User: The target is the biotinyl-binding domain of rat methylcrotonoyl-CoA carboxylase subunit alpha.

Target sequence: SIEVGIPVPKYLSPVSAEGTQGGTIAPMTGTIEKVFVKAGDRVKAGDALMVMIAMKMEHTIKAPKDGRIKKVFFSEGAQANRHAPLVEFE

Starting minibinder: SYYYEYYEYYKQNPRERRVYFFIEDIKNEIFNILDDFFYDLYMRAKRRGFSREFLEFIMEMYMRVQDIVLDILYSILDYLVYLVDRLLQ

Modelled complex:
Amino acid sequence: SIEVGIPVPKYLSPVSAEGTQGGTIAPMTGTIEKVFVKAGDRVKAGDALMVMIAMKMEHTIKAPKDGRIKKVFFSEGAQANRHAPLVEFE
Amino acid sequence: SYYYEYYEYYKQNPRERRVYFFIEDIKNEIFNILDDFFYDLYMRAKRRGFSREFLEFIMEMYMRVQDIVLDILYSILDYLVYLVDRLLQ
């Protein structure tokens, strides 16, 4: 699996995530414990996309909107830094 | 996408790659400490019956501290990579 470090810092502000990139970002630095979706899946707002461990607790990452998954950036076991993109919608 | 490309971006220059891994090691050590500290604080507050709003405040502080640490470490990384690039010129 590929361990992914922080993407380009400062450019991944959460201020406009859904508007331009149409995705979900990591709220915290942590390890991806489980991934429930893959490219091509349709999801509805509120559907669980993945679970990450941060601060020794599980954090469920949910879909912010209805849509089809274009890309999932992390696999189970990978570490994602805060603000890293997790999922991109079509 | 840039995130998985950090490793790929730096692997072409061994000195830059070494700087990258050095920073990543420091980040991991710092976050292990932060996770332990904030988890203990959160659980102590929860056991003492502190409000949901206070527990959320602890979580927000954790996230803000992560922002600070990441900003500092990746600014240092950028600077050290710049120095390595100058030395190779």
């Amino acid at each position: 699996s590929i361990e992914v470090g922080i993407p380009v810092p400062k450019y991944l502000s959460p201020v406009s995530a859904e508007g331009t990139q149409g995705g979900t970002i990591a709220p915290m630095t942590g390890t991806i414990e489980k991934v429930f979706v893959k490219a091509g899946d349709r999801v509805k707002a509120g559907d669980a996309l993945m679970v990450m461990i941060a601060m020794k607790m599980e954090h469920t990452i949910k879909a912010p909107k209805d849509g089809r998954i274009k890309k999932v950036f992390f696999s189970e076991g990978a570490q994602a830094n805060r603000h890293a993109p997790l999922v991109e919608f079509e | 996408s840039y995130y998985y490309e950090y490793y790929e971006y730096y692997k072409q220059n061994p000195r830059e790659r070494r700087v990258y891994f050095f920073i990543e090691d420091i980040k991991n050590e710092i976050f292990n400490i932060l996770d332990d500290f904030f988890y203990d604080l959160y659980m102590r507050a929860k056991r003492r019956g502190f409000s949901r709003e206070f527990l959320e405040f602890i979580m927000e502080m954790y996230m803000r501290v992560q922002d600070i640490v990441l900003d500092i470490l990746y600014s240092i990384l950028d600077y050290l990579v710049y120095l390595v690039d100058r030395l190779l010129q």

Model: Every structure and outcome here is a computed prediction, unconfirmed by experiment.

User: Assess whether giving the binder tryptophan in place of Tyr4, glutamate in place of Tyr9 and alanine in place of Val19 damages binding. Only Tyr4, in helix 1, has a steady contact, with target Ile2.

Model: It doesn't; predicted binding improves slightly, and this variant becomes the parent for further substitutions. The binder shifts, Trp4 rests on target Pro85, and binder Tyr6 leaves target Val8. The broader ring may suit proline, though its effect isn't isolated.

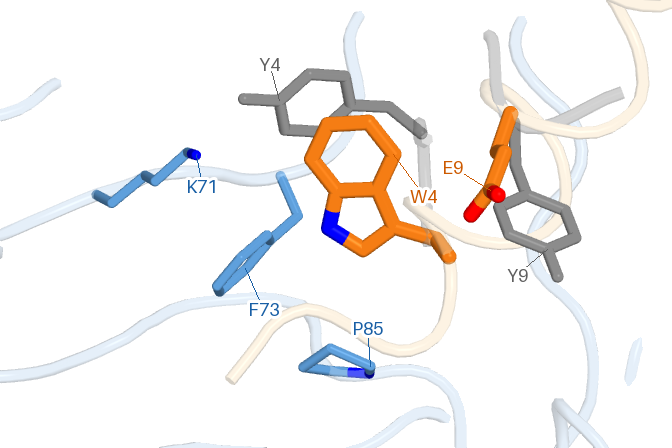
Tryptophan in place of Tyr4 and glutamate in place of Tyr9, old side chains gray and new orange, with target Lys71, Phe73 and Pro85 blue. Throughout, dashed lines are the polar contacts of just the one model drawn; the text follows the consensus of the predictions, so the two can differ.

User: Is glycine in place of Tyr39, with leucine in place of Met63, bad news for binding? Tyr39 in helix 2 touches target Lys56 and Met57; Met63 in helix 3 touches target Met28 and Arg82.

Model: No, the prediction is slightly good news, making this the parent. Gly39 only grazes target Met55, while Leu63 keeps methionine's partners without its backbone hydrogen bond to Arg82. The pose moves, costing binder Met59 and Tyr62 some contacts, so the contacts don't explain the gain.

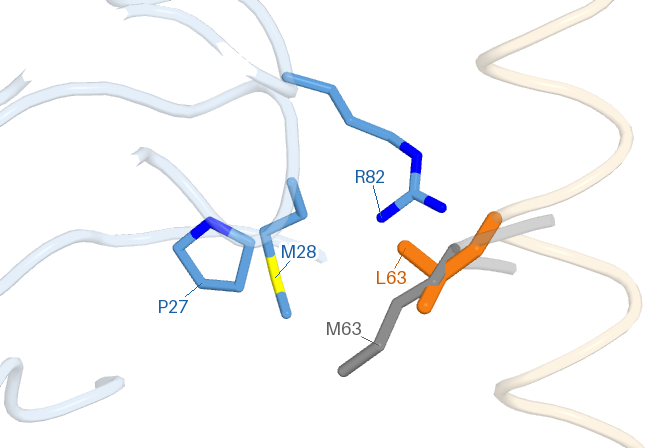
Leucine in place of Met63, with target Pro27, Met28 and Arg82.

User: Does tyrosine in place of Trp4, with isoleucine in place of Met59, tend to improve or spoil binding? Trp4 now meets target Asn81, Ala84 and Pro85; Met59 in helix 3 meets target Met55.

Model: It tends to spoil predicted binding, so the parent stays. Tyr4 lies against target Leu12, Phe73, Phe74 and Pro85, and Ile59 still meets Met55. Either the smaller ring or the branched isoleucine could fit less well.

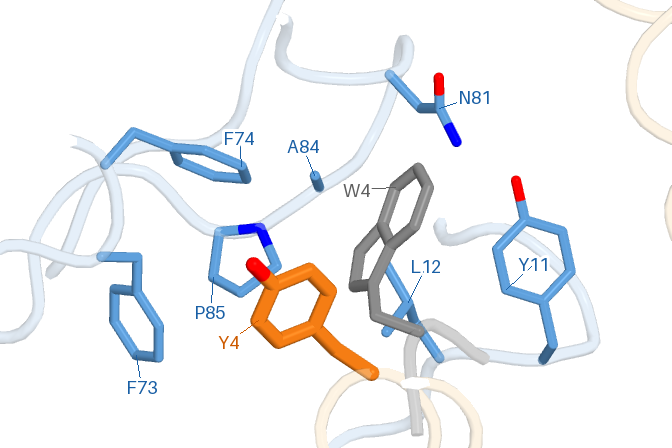
Tyrosine in place of Trp4, with target Leu12, Phe73, Phe74 and Pro85.

User: What happens with tryptophan in place of Leu63 and methionine in place of Asp71, both in helix 3? Leu63 touches target Met28 and Arg82; Asp71 has no steady partner.

Model: Predicted binding goes down sharply, and the variant is dropped. No reliable bound arrangement emerges, so new contacts are unknown. Tryptophan may be too bulky beside Met28 and Arg82, though Met71 could also play a part.

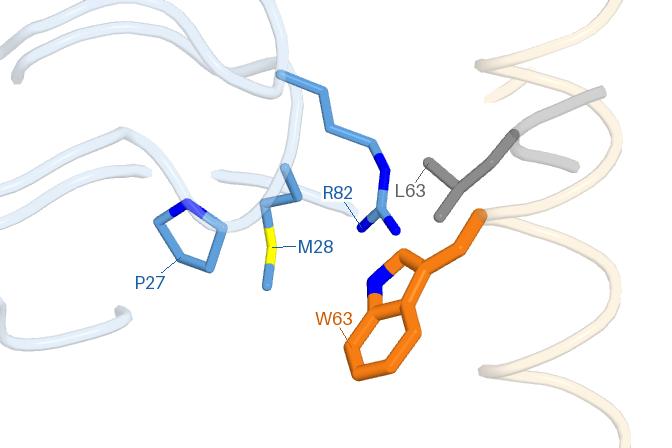
Tryptophan in place of Leu63, with target Pro27, Met28 and Arg82.

User: Would predicted binding be better or worse with tyrosine in place of Asn28 and threonine in place of Phe31, both in helix 2? Asn28 brushes target Gln79, and Phe31 rests on target Thr29.

Model: Neither; it is expected to be similar, and the parent is kept. Both new residues skim Gln79, Thr31 only brushes Thr29, and binder Phe38 leaves target Met55. An aromatic ring at position 31 seems dispensable.

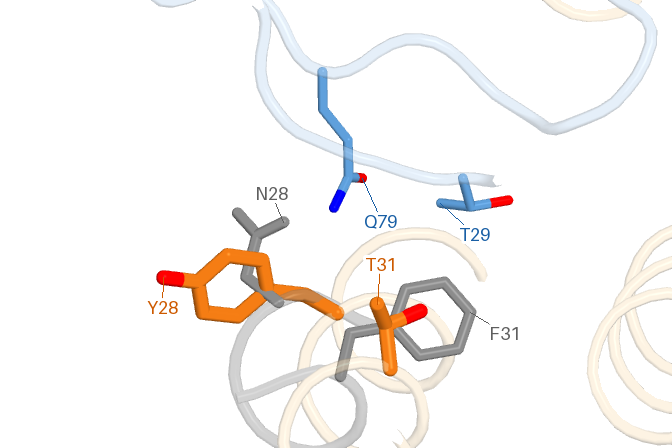
Threonine in place of Phe31 and tyrosine in place of Asn28, with target Thr29 and Gln79.

User: Does arginine in place of Glu29, with tyrosine in place of Leu63, disrupt association? Glu29 in helix 2 has no steady partner; Leu63 lies against target Met28 and Arg82.

Model: Yes, modelled association is severely disrupted, and the parent stands. Arg29 finds no partner, and Tyr63 keeps leucine's neighbors, but the binder shifts and its Tyr2 reaches target Glu18 and Glu88. A ring at position 63 may crowd the site.

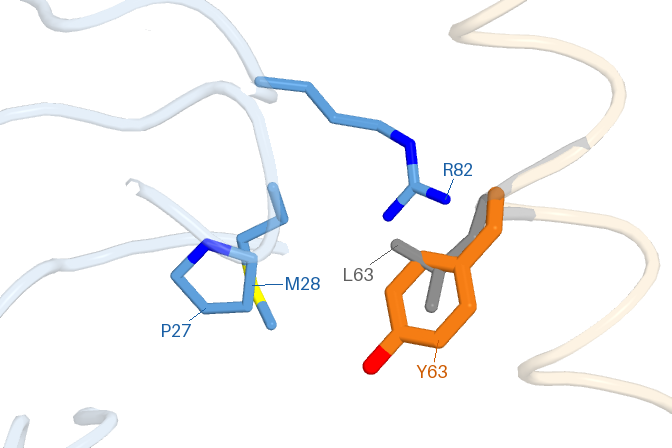
Tyrosine in place of Leu63, with target Pro27, Met28 and Arg82.

User: Assess whether tyrosine in place of Phe21 and methionine in place of Phe31 damage binding. Of these helix 2 residues, only Phe31 steadily touches the target, at Thr29.

Model: They don't; predicted binding improves, and this becomes the parent. Tyr21 has no steady contact, and Met31 still rests on Thr29. Flexible methionine may mold better to threonine, but Tyr21 could contribute indirectly.

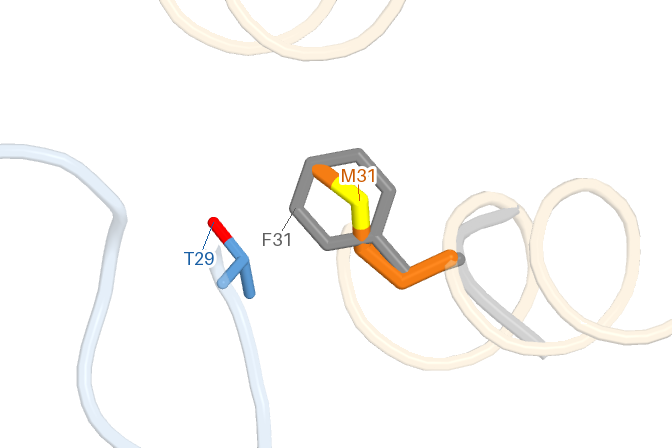
Methionine in place of Phe31, with target Thr29.

User: Are aspartate in place of Ser1, tyrosine in place of Trp4 and tyrosine in place of Gly39 bad news? Ser1 grazes target Val15, Trp4 covers target Phe73 and Pro85, and Gly39 grazes target Met55.

Model: No, the prediction is neither good nor bad, so none is kept. Asp1 has no partner, Tyr4 adds target Phe74 and Ala84, and Tyr39 spans target Met55, Lys56 and Met57. Extra contacts evidently need not strengthen predicted binding.

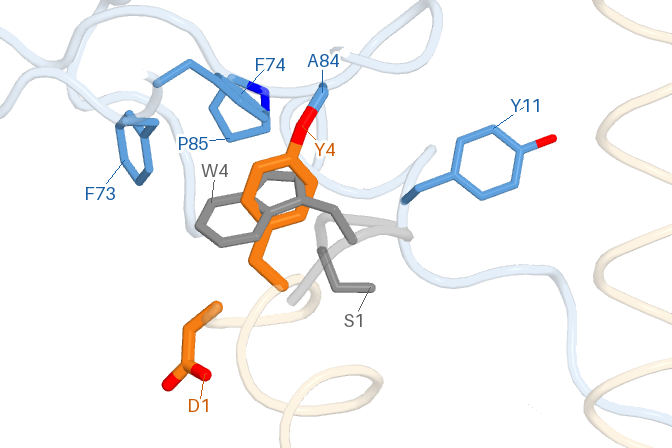
Tyrosine in place of Trp4 and aspartate in place of Ser1, with target Phe73, Phe74, Ala84 and Pro85.

User: Do lysine in place of Arg18 and arginine in place of Glu53, in helices 2 and 3, improve or spoil binding? Neither original steadily touches the target.

Model: They are predicted to do neither, and the parent remains. The new residues also lack partners, which may be why even a charge reversal is tolerated.

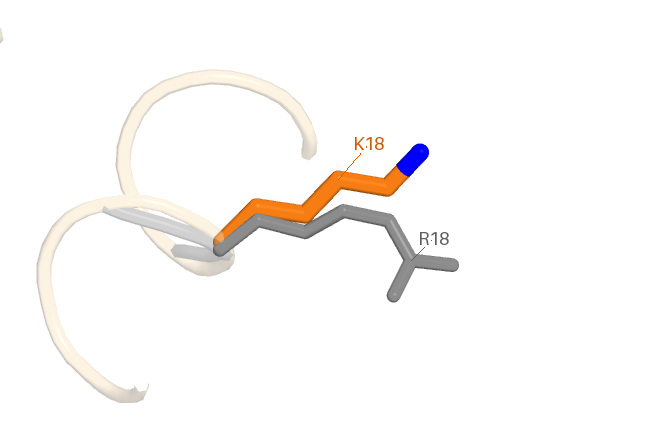
Lysine in place of Arg18, with no target residue near enough to draw.

User: What happens with alanine in place of Tyr2, asparagine in place of Tyr62 and serine in place of Tyr74? Tyr2, in the opening loop, lacks a partner. In helix 3, Tyr62 touches target Met55 and Tyr74 hydrogen-bonds to target Asn81.

Model: Expected binding drops sharply, so the variant is discarded. In a shifted pose, Ala2 meets target Tyr11 and Leu12, Asn62 still touches Met55, and Ser74 trades Asn81 for Tyr11. Shortening the helix 3 tyrosines probably sacrifices nonpolar cover and hydrogen-bonding reach.

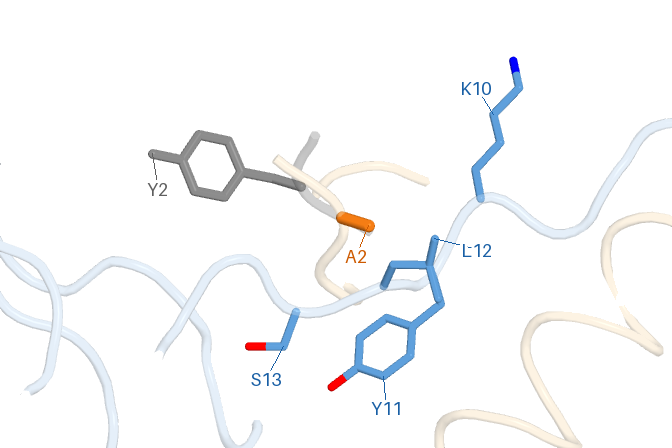
Alanine in place of Tyr2, with target Lys10, Tyr11, Leu12 and Ser13.

User: Would predicted binding be better or worse with threonine in place of Tyr2 and tyrosine in place of Asp35? Tyr2 lacks a partner; Asp35 in helix 2 touches target Met55 and hydrogen-bonds to its backbone.

Model: Much worse, as computed, leaving the parent unchanged. The binder cannot be placed with confidence. Losing aspartate's hydrogen bond is a plausible cause.

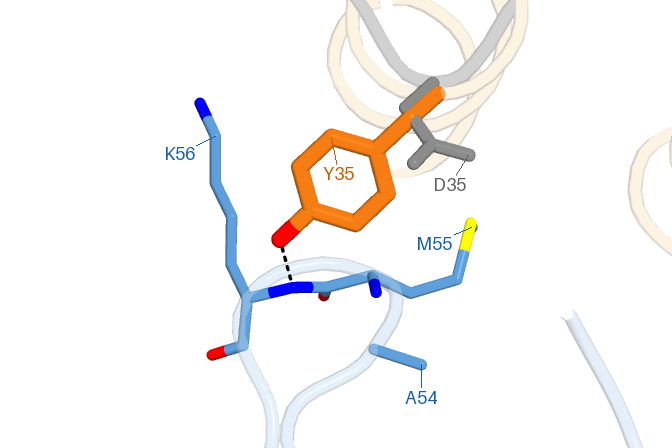
Tyrosine in place of Asp35, with target Ala54, Met55 and Lys56.

User: Does tyrosine in place of both Glu16 and Leu63 disrupt association? Glu16 in helix 2 has no steady contact; Leu63 touches target Met28 and Arg82.

Model: Yes, predicted association is badly disrupted, and neither is kept. Tyr16 finds no partner, Tyr63 retains leucine's, and binder Asp35 loses its hydrogen bond to target Met55. Tyr63 fares poorly with different companions, suggesting that its bulk is the problem.

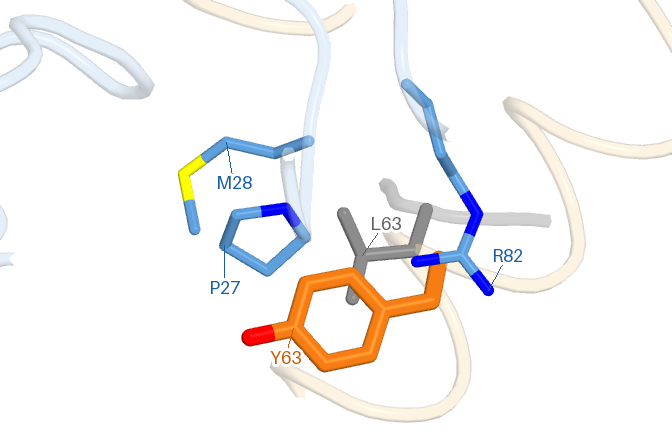
Tyrosine in place of Leu63, beside target Pro27, Met28 and Arg82.

User: Assess whether lysine in place of Tyr2 and aspartate in place of Leu63 damage binding. Only Leu63 has steady partners, target Met28 and Arg82.

Model: They do; predicted binding suffers greatly, with no dependable pose, and the parent stays. Although aspartate could pair with Arg82, burying its charge against Met28 probably costs more.

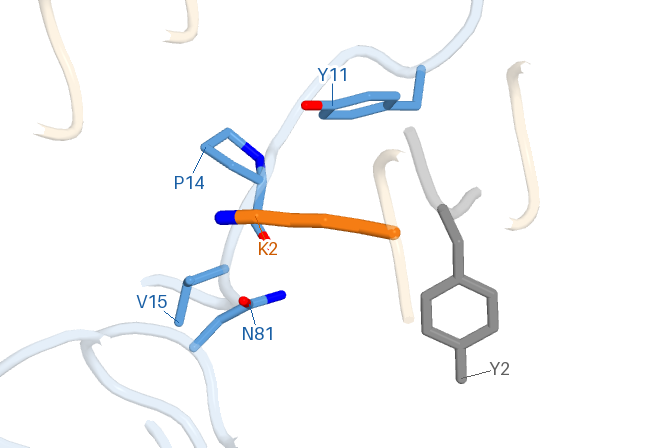
Lysine in place of Tyr2, with target Tyr11, Pro14, Val15 and Asn81.

User: Are isoleucine in place of Asp35 and threonine in place of Arg64 bad news? Asp35 bonds to target Met55's backbone; Arg64 in helix 3 lacks a partner.

Model: Yes, the prediction is very bad news, and both are dropped. No trustworthy pose emerges. Isoleucine's side chain cannot hydrogen-bond, which again points to Asp35, though Thr64 may share responsibility.

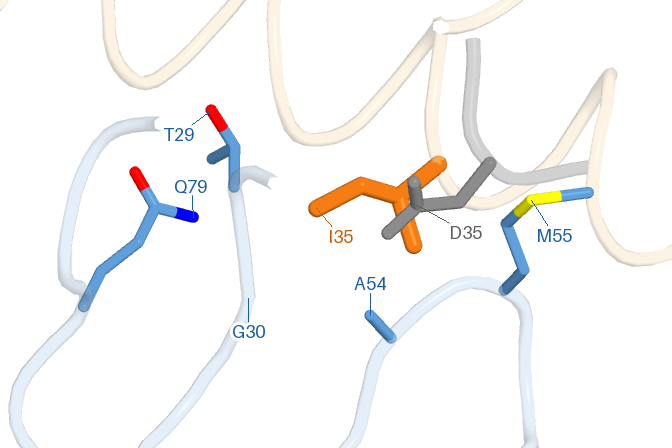
Isoleucine in place of Asp35, with target Thr29, Ala54 and Met55.

User: Do tyrosine in place of Asp36 and aspartate in place of Gln66 improve or spoil binding? Asp36 in helix 2 forms a salt bridge with target Lys56; Gln66 in helix 3 hydrogen-bonds to target Thr29's backbone.

Model: They spoil modelled binding severely, so the parent holds. Tyr36 touches Lys56 without pairing charges, while Asp66 keeps the backbone bond, adds one to Thr29's side chain and touches target Arg82. The lost salt bridge or a partly buried charge may outweigh those additions.

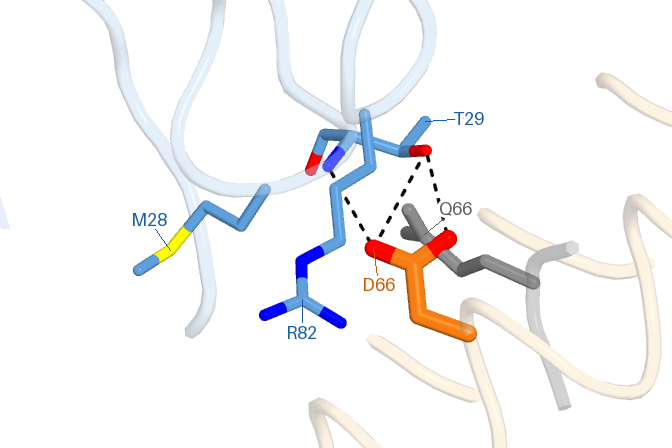
Aspartate in place of Gln66, with target Met28, Thr29 and Arg82.

User: What happens with isoleucine in place of Met61 and valine in place of Tyr62, in helix 3? Only Tyr62 steadily touches the target, at Met55.

Model: Predicted binding falls steeply, and the variant is set aside. Ile61 has no partner and Val62 still touches Met55, but the binder shifts and its Trp4 leaves target Phe73 and Pro85. Valine may cover methionine poorly, and adjacent beta-branched residues may strain the helix.

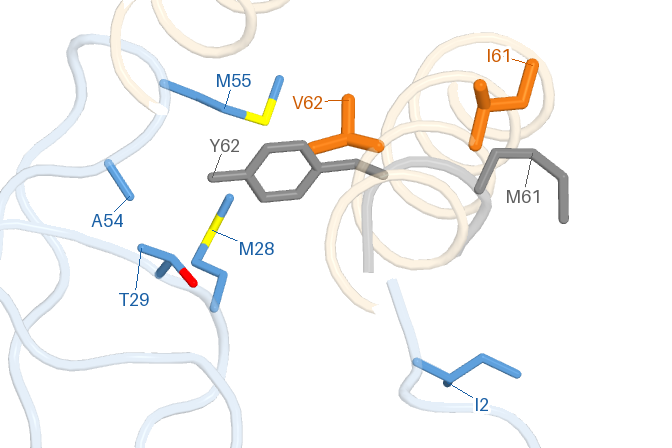
Valine in place of Tyr62 and isoleucine in place of Met61, with target Met28, Thr29 and Met55.

User: Which design is best overall, and what does this target want?

Model: The best carries Trp4, Glu9, Ala19, Tyr21, Met31, Gly39 and Leu63. It is predicted to bind far better than the start, with moderate confidence in its interface.

Final sequence: SYYWEYYEEYKQNPRERRAYYFIEDIKNEIMNILDDFFGDLYMRAKRRGFSREFLEFIMEMYLRVQDIVLDILYSILDYLVYLVDRLLQ

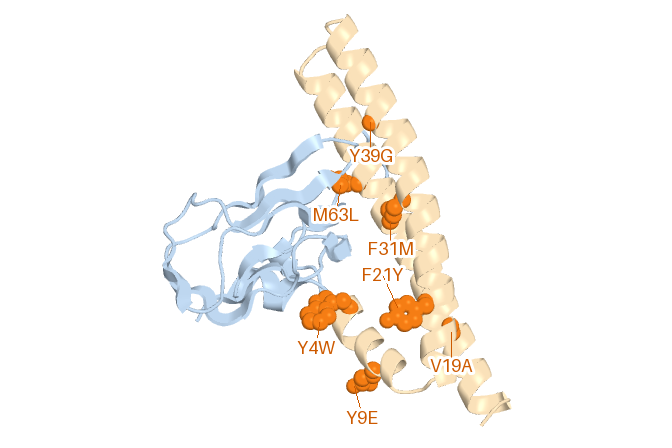
The final complex, target pale blue and binder pale orange, with side chains that differ from the start as orange spheres.

Since substitutions come in groups, individual preferences are inferences. The predictions favor surrounding target Met55 with large hydrophobic or aromatic side chains, here binder Phe38, Tyr42, Met59 and Tyr62. They also favor leucine at 63 against target Met28 and Arg82, methionine at 31 on target Thr29, and an aromatic at 4 over target Phe73 and Pro85.

The favored polar contacts join binder Asp35 to target Met55's backbone, Asp36 to target Lys56 and Gln66 to target Thr29's backbone. Binder Asp67 also pairs with target Arg82 and His83, and binder Lys27 and Tyr74 with target Asn81. The predictions argue against aromatics or aspartate at 63, small residues at 62, and replacing Asp35 or the Asp36 and Gln66 pair.